Mutations in a minibinder against a DUF4102 domain-containing protein

The target was a DUF4102 domain-containing protein from Gammaproteobacteria.

Target sequence: MKLCARQVAASRPMVTPYKMTDGGGLYLEVNTNGSKAWRMKYRFGGKEKRLSFGMYPLVSLADAPIIFRRVSHEYIYGSKKY

Starting binder sequence: SRKERLKIYTDIMFEGQKKIFLAKSPEDKREAYNAAVALLEKSGVLSDKEKKEAAGLLKEFLEDNQ

Predicted starting complex, target first:
């Protein structure tokens, strides 16, 4: 399920942090103080790690999928493998 | 431009996290974190608030990857 601008604009902080998925391991995390961080899950050597792109709205809803695709290509599958 | 600013910012973030992850000792991981924060400050593309937020994300990653 893909996030839309209305969903992001309407999101409010809760008593615990929560995630709003955009699909494919990309999600927006809404923290208790109202900050919103773009994150992705990835696995390396059998361990799951959480990478962060930056905060919304510096990284917009339109930007995040583009950055996600680029980072997945470069970081996991490209010449910069680990 | 906004596109260029965003690319600079995201490259610093991901290279910083990569270097933190790959460093072999807690000391080397801390050095990688410090270097990434210095690049954020030096880049001139972020406000003070945005720099603090970015540094917080890198510190969180440092703590998660000790």
């Amino acid at each position: 399920m893909k996030l839309c601008a209305r969903q992001v604009a309407a999101s409010r902080p809760m008593v615990t942090p929560y995630k709003m998925t955009d699909g494919g391991g990309l999600y927006l995390e809404v923290n208790t103080n109202g900050s919103k961080a773009w994150r992705m899950k990835y696995r390396f050597g059998g361990k799951e790690k959480r990478l962060s792109f930056g905060m919304y709205p510096l990284v917009s809803l339109a930007d995040a999928p583009i950055i996600f695709r680029r980072v997945s290509h470069e970081y996991i599958y490209g010449s910069k493998k680990y | 431009s906004r596109k260029e600013r965003l690319k600079i910012y995201t490259d610093i973030m991901f290279e910083g996290q990569k270097k933190i992850f790959l460093a072999k000792s807690p000391e080397d991981k801390r050095e990688a974190y410090n270097a990434a924060v210095a690049l954020l400050e030096k880049s001139g593309v972020l406000s003070d608030k945005e720099k603090k937020e970015a540094a917080g994300l890198l510190k969180e990653f440092l703590e998660d990857n000790q």

All structures and binding outcomes described here came from computational prediction, not from measurement.

1. The first step applied R2Y/F14W/F21D to helix 1 of the starting binder. R2 had formed a salt bridge with target D63, F14 had rested against target L51, F53, I67 and V71, and F21 against target F44 and K49. Per the model, the mutations probably left recognition of the target intact, and the starting design remained the running best. Y2 hydrogen-bonded to target D63 and the L58 backbone, while W14 lay against target V71 and Y75. D21 paired with target K49 and hydrogen-bonded to Y42 and Y75. These polar gains may have offset lost hydrophobic contact.

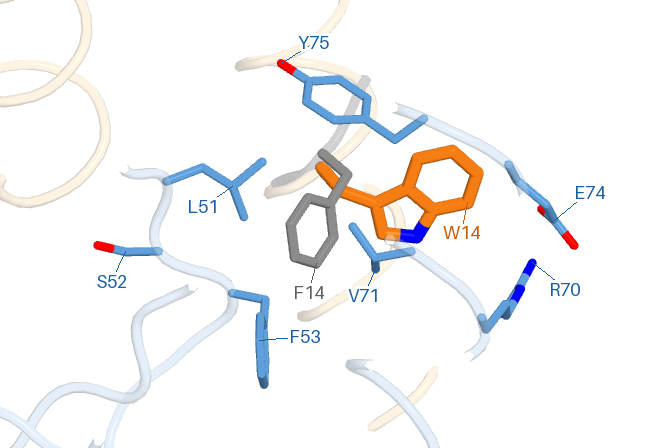
F14W near target L51, F53, V71 and Y75, with the old side chain in gray, the new one in orange and target residues in blue. Each close-up shows one of several predicted models, with close polar atoms joined by dashes; the text goes by what most predictions agree on, which may be fewer bonds.

2. L6Q replaced a helix 1 leucine that touched target L58, V59 and D63. Introducing it was predicted to lower binding, and it was not kept. Q6 hydrogen-bonded to target D63 and the S60 backbone but left L58, and binder T10 lost its contacts with target I67 and R70. Hydrogen bonds at an interface must repay the cost of stripping water from their partners, and these probably did not make up for the leucine's nonpolar surface.

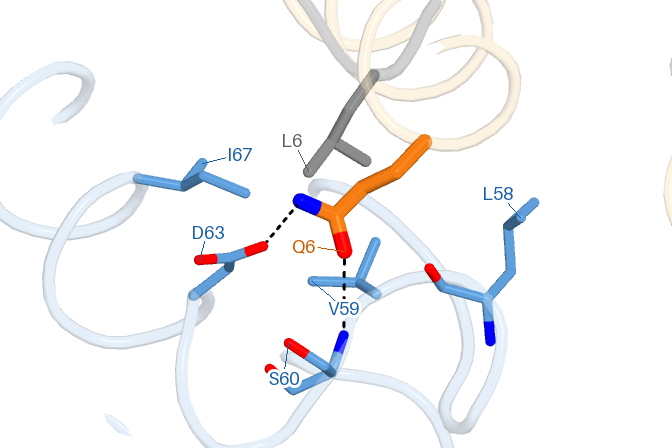
L6Q beside target L58, V59, S60 and D63.

3. L6I/E15P/E50L altered the same leucine, along with E15 in helix 1, which had no persistent target contact, and E50 in helix 3, which lay against target L58. Compared with the running best, the mutant gave much looser predicted binding and was discarded. It could not be placed reliably on the target, so no contacts explained the result. Proline lacks a backbone amide hydrogen and may have disrupted helix 1, although its effect was not isolated.

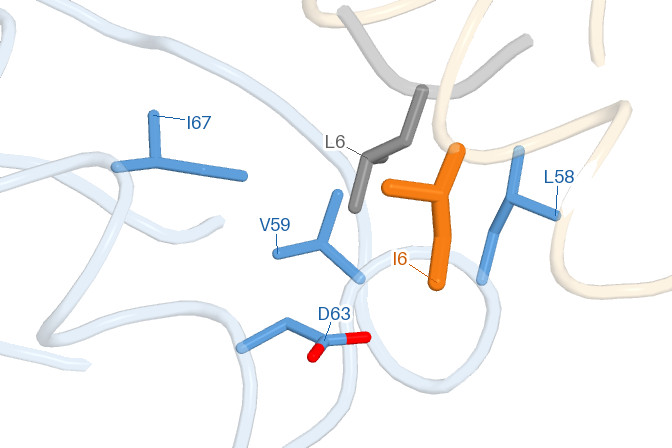
L6I with target L58, V59, D63 and I67.

4. F14L/L22I/E50I changed the binder's aromatic contact with target L51, F53, I67 and V71, its L22 contact with target Y82, and its E50 contact with target L58. According to the model, recognition was probably preserved, and the running best stood. I22 and I50 kept their predecessors' partners, whereas L14 retained only target V71. Position 14 apparently did not require an aromatic ring, at least alongside these other mutations.

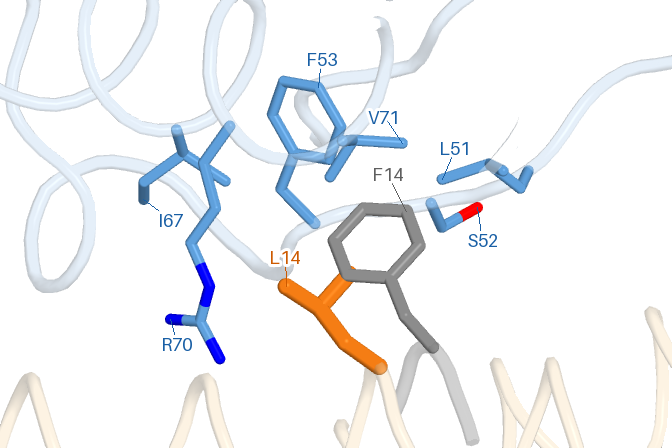
F14L among target L51, F53, I67 and V71.

5. K18V shortened a helix 1 side chain that lay against target Y75 and Y82. Introducing it was expected to raise binding, and the mutant became the running best. V18 kept both tyrosines and also reached target F44, although binder D11 now sat near the like-charged target E74. With the neighbors it then had, a compact nonpolar residue may have fitted this aromatic patch well.

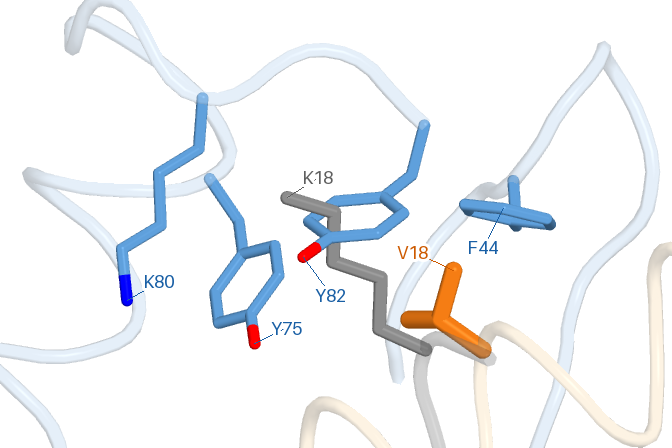
K18V with target F44, Y75, K80 and Y82.

6. F14Y/E15Y/N65K was made on the V18 design. There, F14 touched target M40, L51, F53, V71 and Y75, E15 had a backbone hydrogen bond with target Y75 and a salt bridge with K80, and N65 in helix 3 hydrogen-bonded to target K49. Relative to the running best, the mutations produced far looser computed binding and were dropped. Y14 hydrogen-bonded to the target Y75 backbone but lost M40 and F53. Y15 lay against target Y75 without the salt bridge, K65 found no lasting partner, and binder D64 parted from target R50. Both a hydroxyl in a hydrophobic site and the lost charge pairs could have contributed.

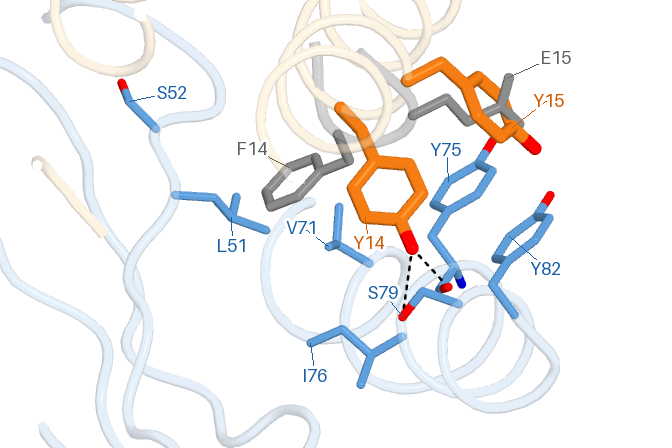
F14Y/E15Y near target L51, V71, Y75 and Y82.

7. F14Y/E15D/V18S again changed the hydrophobic contact at binder position 14 and the E15 link to target Y75 and K80, and also replaced V18, which touched target F44, Y75 and Y82. Per the model, this probably impaired recognition severely, and it was not retained. Y14 moved away from target M40, L51 and F53 toward E74 and K80. The shorter D15 held no stable contact, and S18 touched only target K80. Helix 1 had plausibly lost too much hydrophobic contact, but no single mutation could be blamed.

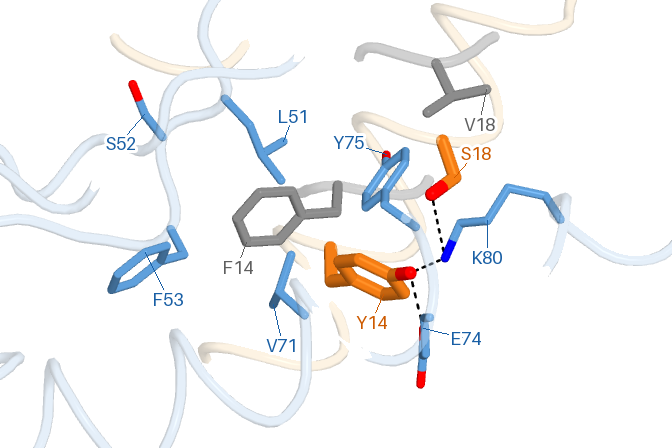
F14Y/V18S with target L51, F53, V71, E74, Y75 and K80.

8. E50T replaced the helix 3 glutamate that rested against target L58. Introducing it was predicted to lower binding, so E50 stayed. T50 only grazed target L58, and binder L6 also lost contact with that residue. Threonine may have been too short to cover this exposed leucine, which would fit the tolerance of the larger isoleucine within the combination in step 4.

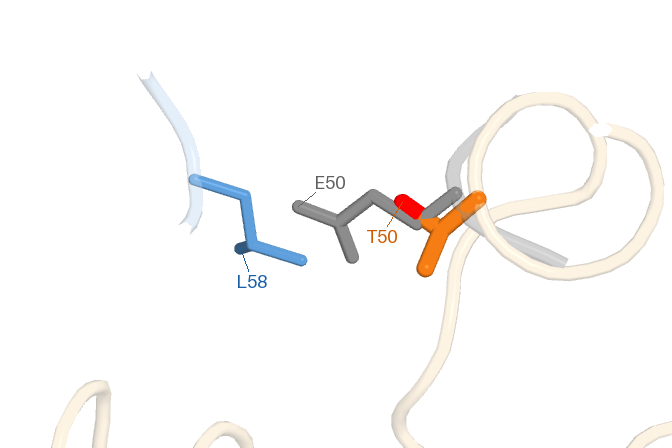
E50T next to target L58.

9. L6Q was tried on the V18 design, where L6 touched target L58 and D63. Against the running best, it gave much looser modelled binding and was set aside. Q6 hydrogen-bonded to target D63 and the L58 backbone, and touched V59 and I67. Binder K3 took over the salt bridge with target D63 from R2, and binder T10 lost its hydrogen bond to target R70. As in step 2, the new polar contacts appeared to be a poor substitute for leucine.

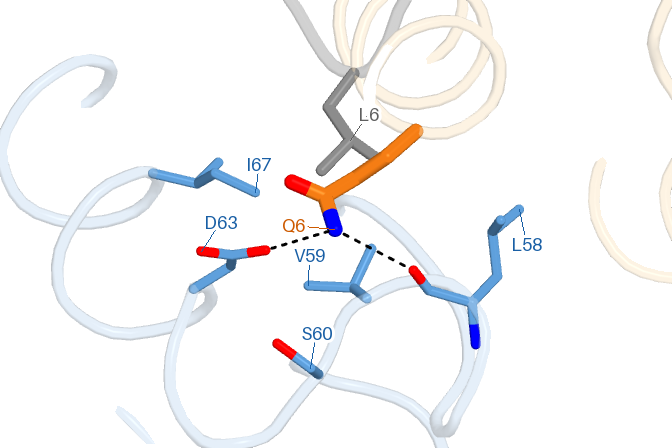
L6Q with target L58, V59, D63 and I67.

10. F14M exchanged the ring lying against target M40, L51, F53, V71 and Y75 for a flexible, unbranched side chain. The model indicated that it probably enhanced recognition, and the mutant, still carrying V18, became the running best. M14 kept these partners except L51. Binder L6 gained target I67, while binder Y9 gained target V59 and a hydrogen bond to the M55 backbone. Methionine may have conformed to the hydrophobic site in a way that let the rest of helix 1 settle more closely.

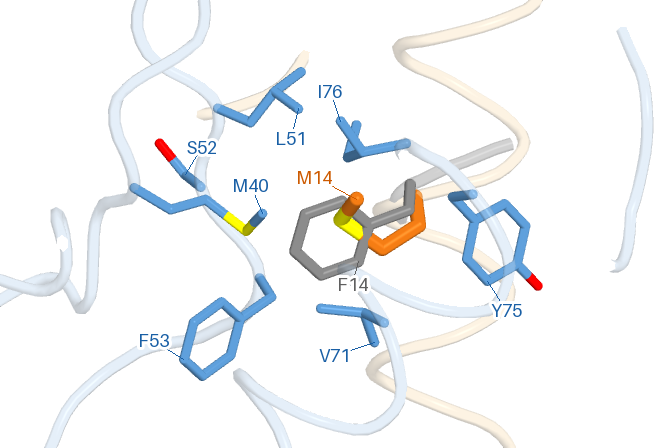
F14M among target M40, L51, F53, V71 and Y75.

11. L6Q was next made on the M14/V18 design, in which L6 touched target L58, D63 and I67. Introducing it was expected to lower binding, and the leucine was retained. Q6 hydrogen-bonded to target D63 and the L58 backbone and stayed against I67, and binder R5 gained contact with target L58. The consistent direction across backgrounds suggested that this site preferred leucine's nonpolar surface despite the nearby aspartate.

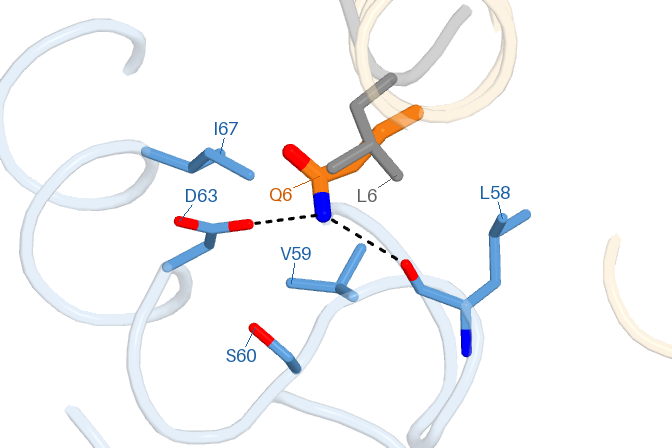
L6Q near target L58, S60, D63 and I67.

12. Q17H replaced a helix 1 glutamine that touched target L51 and hydrogen-bonded to the backbone of target S52. Compared with the running best, it produced far looser predicted binding and was rejected. H17 still touched target L51, but the hydrogen bond was gone. Binder L6 and Y9 also lost the contacts gained in step 10, although Y9 found the target F53 backbone. The glutamine amide probably fixed the helix against the target strand with a reach and geometry that histidine could not reproduce.

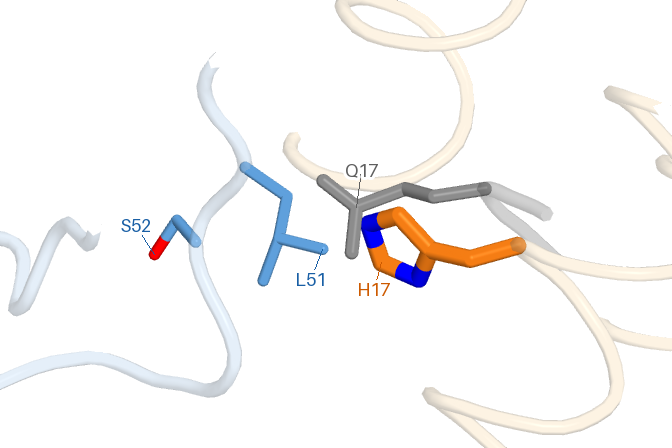
Q17H beside target L51 and S52.

13. Y9F/V18K/F21E changed positions along helix 1. Y9 had touched target G54, L58 and V59 and hydrogen-bonded to the M55 backbone, while V18 by now touched only target Y82, and F21 only target F44. Per the model, the combination probably enhanced recognition greatly, and it became the running best, with M14 carried forward. F9 lay against target G54, M55 and L58, and the restored K18 against target Y75 and Y82. E21 kept target F44 while adding a hydrogen bond to Y42 and a salt bridge with K49. Binder M14 traded target M40 and F53 for L51. The polar contacts of E21 were a plausible source of the gain, but D21 had made similar ones in the neutral step 1, and none of these mutations was tested alone. The benefit of V18 may have depended on its neighbors.

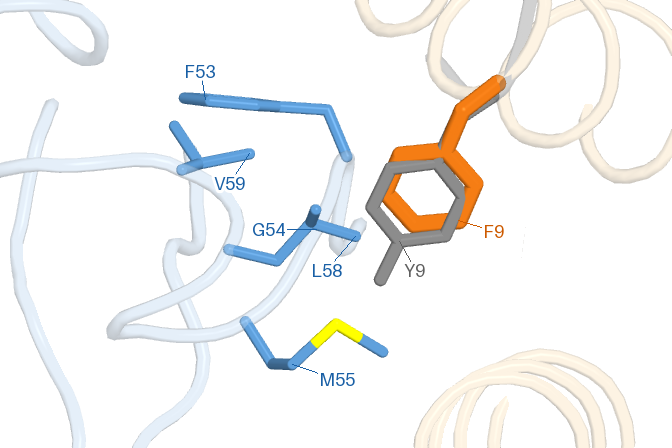
Y9F with target F53, G54, M55, L58 and V59.

14. E50Y/E53D/L57G altered helix 3 residues that touched target L58, M55 and S52, respectively. Introducing the set was predicted to lower binding sharply, and it was not adopted. Y50 and D53 kept the same partners, but G57 scarcely reached target S52. Binder F9 lost target M55, and binder E60 came near the like-charged target E29. Glycine both removes a side chain and tends to destabilize helices, making it a likely, though unproven, contributor.

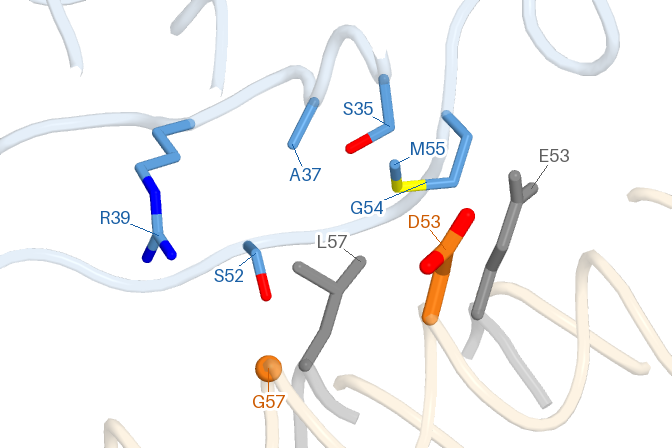
L57G/E53D near target A37, R39, S52, G54 and M55.

15. L6F enlarged the binder residue lying against target L58 and D63. Measured against nothing but the modelled running best, it produced looser predicted binding, and L6 was kept. F6 added target V59 and I67, but binder T10 lost I67 and its hydrogen bond to target R70, and binder K7 no longer rested against R70. The ring may have displaced the next turn of the helix, so hydrophobicity alone seemed insufficient at this position.

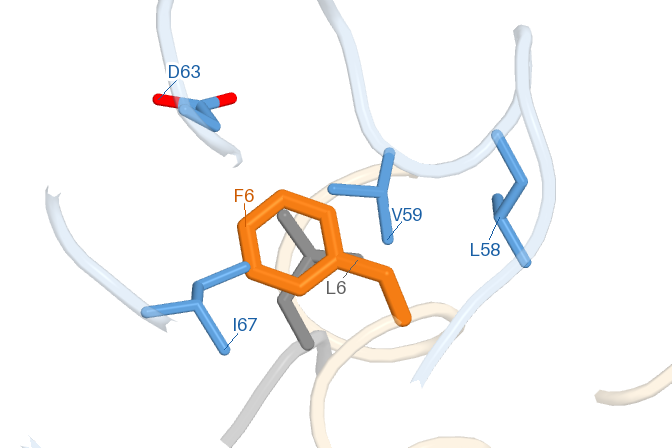
L6F against target L58, V59, D63 and I67.

16. M14H/L46F/E60D replaced M14, which touched target L51, V71 and Y75, the binder loop residue L46, which only brushed target L58, and E60 in helix 3, which formed salt bridges with target R39 and R50. By the model's account, recognition was probably greatly impaired, and the running best was unchanged. H14 gave up the hydrophobic contacts for a hydrogen bond to target E74, and F46 had no consistent contact. The shorter D60 reached target R39 but not R50. The losses at positions 14 and 60 could each have mattered.

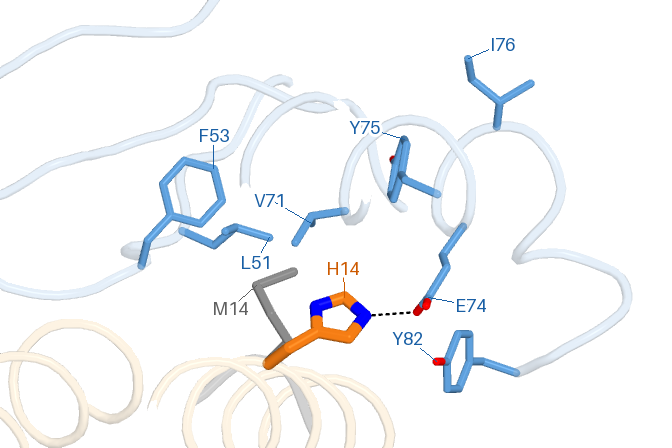
M14H with target L51, F53, V71, E74 and Y75.

The best design overall was that of step 13, which differed from the start by Y9F/F14M/F21E, position 18 having returned to lysine. It was predicted to bind far better than the starting design, with a confidently modelled interface.

Final binder sequence: SRKERLKIFTDIMMEGQKKIELAKSPEDKREAYNAAVALLEKSGVLSDKEKKEAAGLLKEFLEDNQ

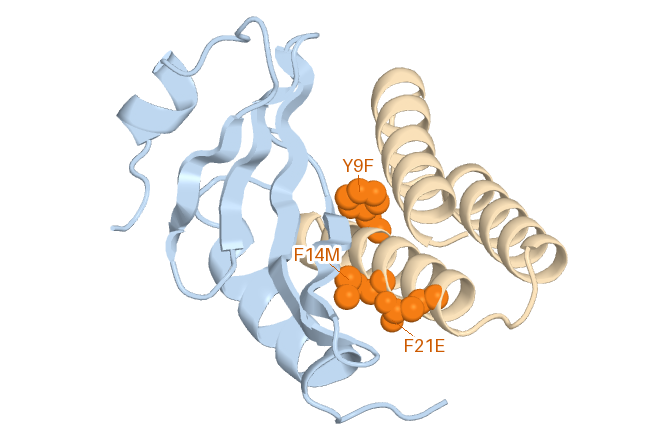
The final complex, with the target in pale blue, the binder in pale orange and side chains that differ from the start as orange spheres.

The predictions favored a binder whose helix 1 presented well-fitted nonpolar side chains: leucine at position 6 against target L58 and D63, and methionine at position 14 against target L51, V71 and Y75. They also favored glutamine at position 17, bonded to the target S52 backbone. Phenylalanine at position 9, over target G54, M55 and L58, and glutamate at position 21, beside target Y42 and K49, were supported only jointly with lysine at position 18. That position faced target Y75 and Y82 and accepted valine or lysine, depending on context.

Around these residues, the favored design matched the target's charges, pairing binder R2 with target D63, D11 with R70, E15 with K80, E60 with R39 and R50, and D64 with R50. In helix 3, binder E50, E53, L57 and F61 covered target L58, M55, S52 and L51, respectively.

The predictions argued against glutamine or phenylalanine at binder position 6, histidine at 17 and threonine at 50. On the weaker evidence of combined mutations, they also disfavored polar rings at position 14, shortened acidic side chains at 15 and 60, and proline or glycine within the contacting helices.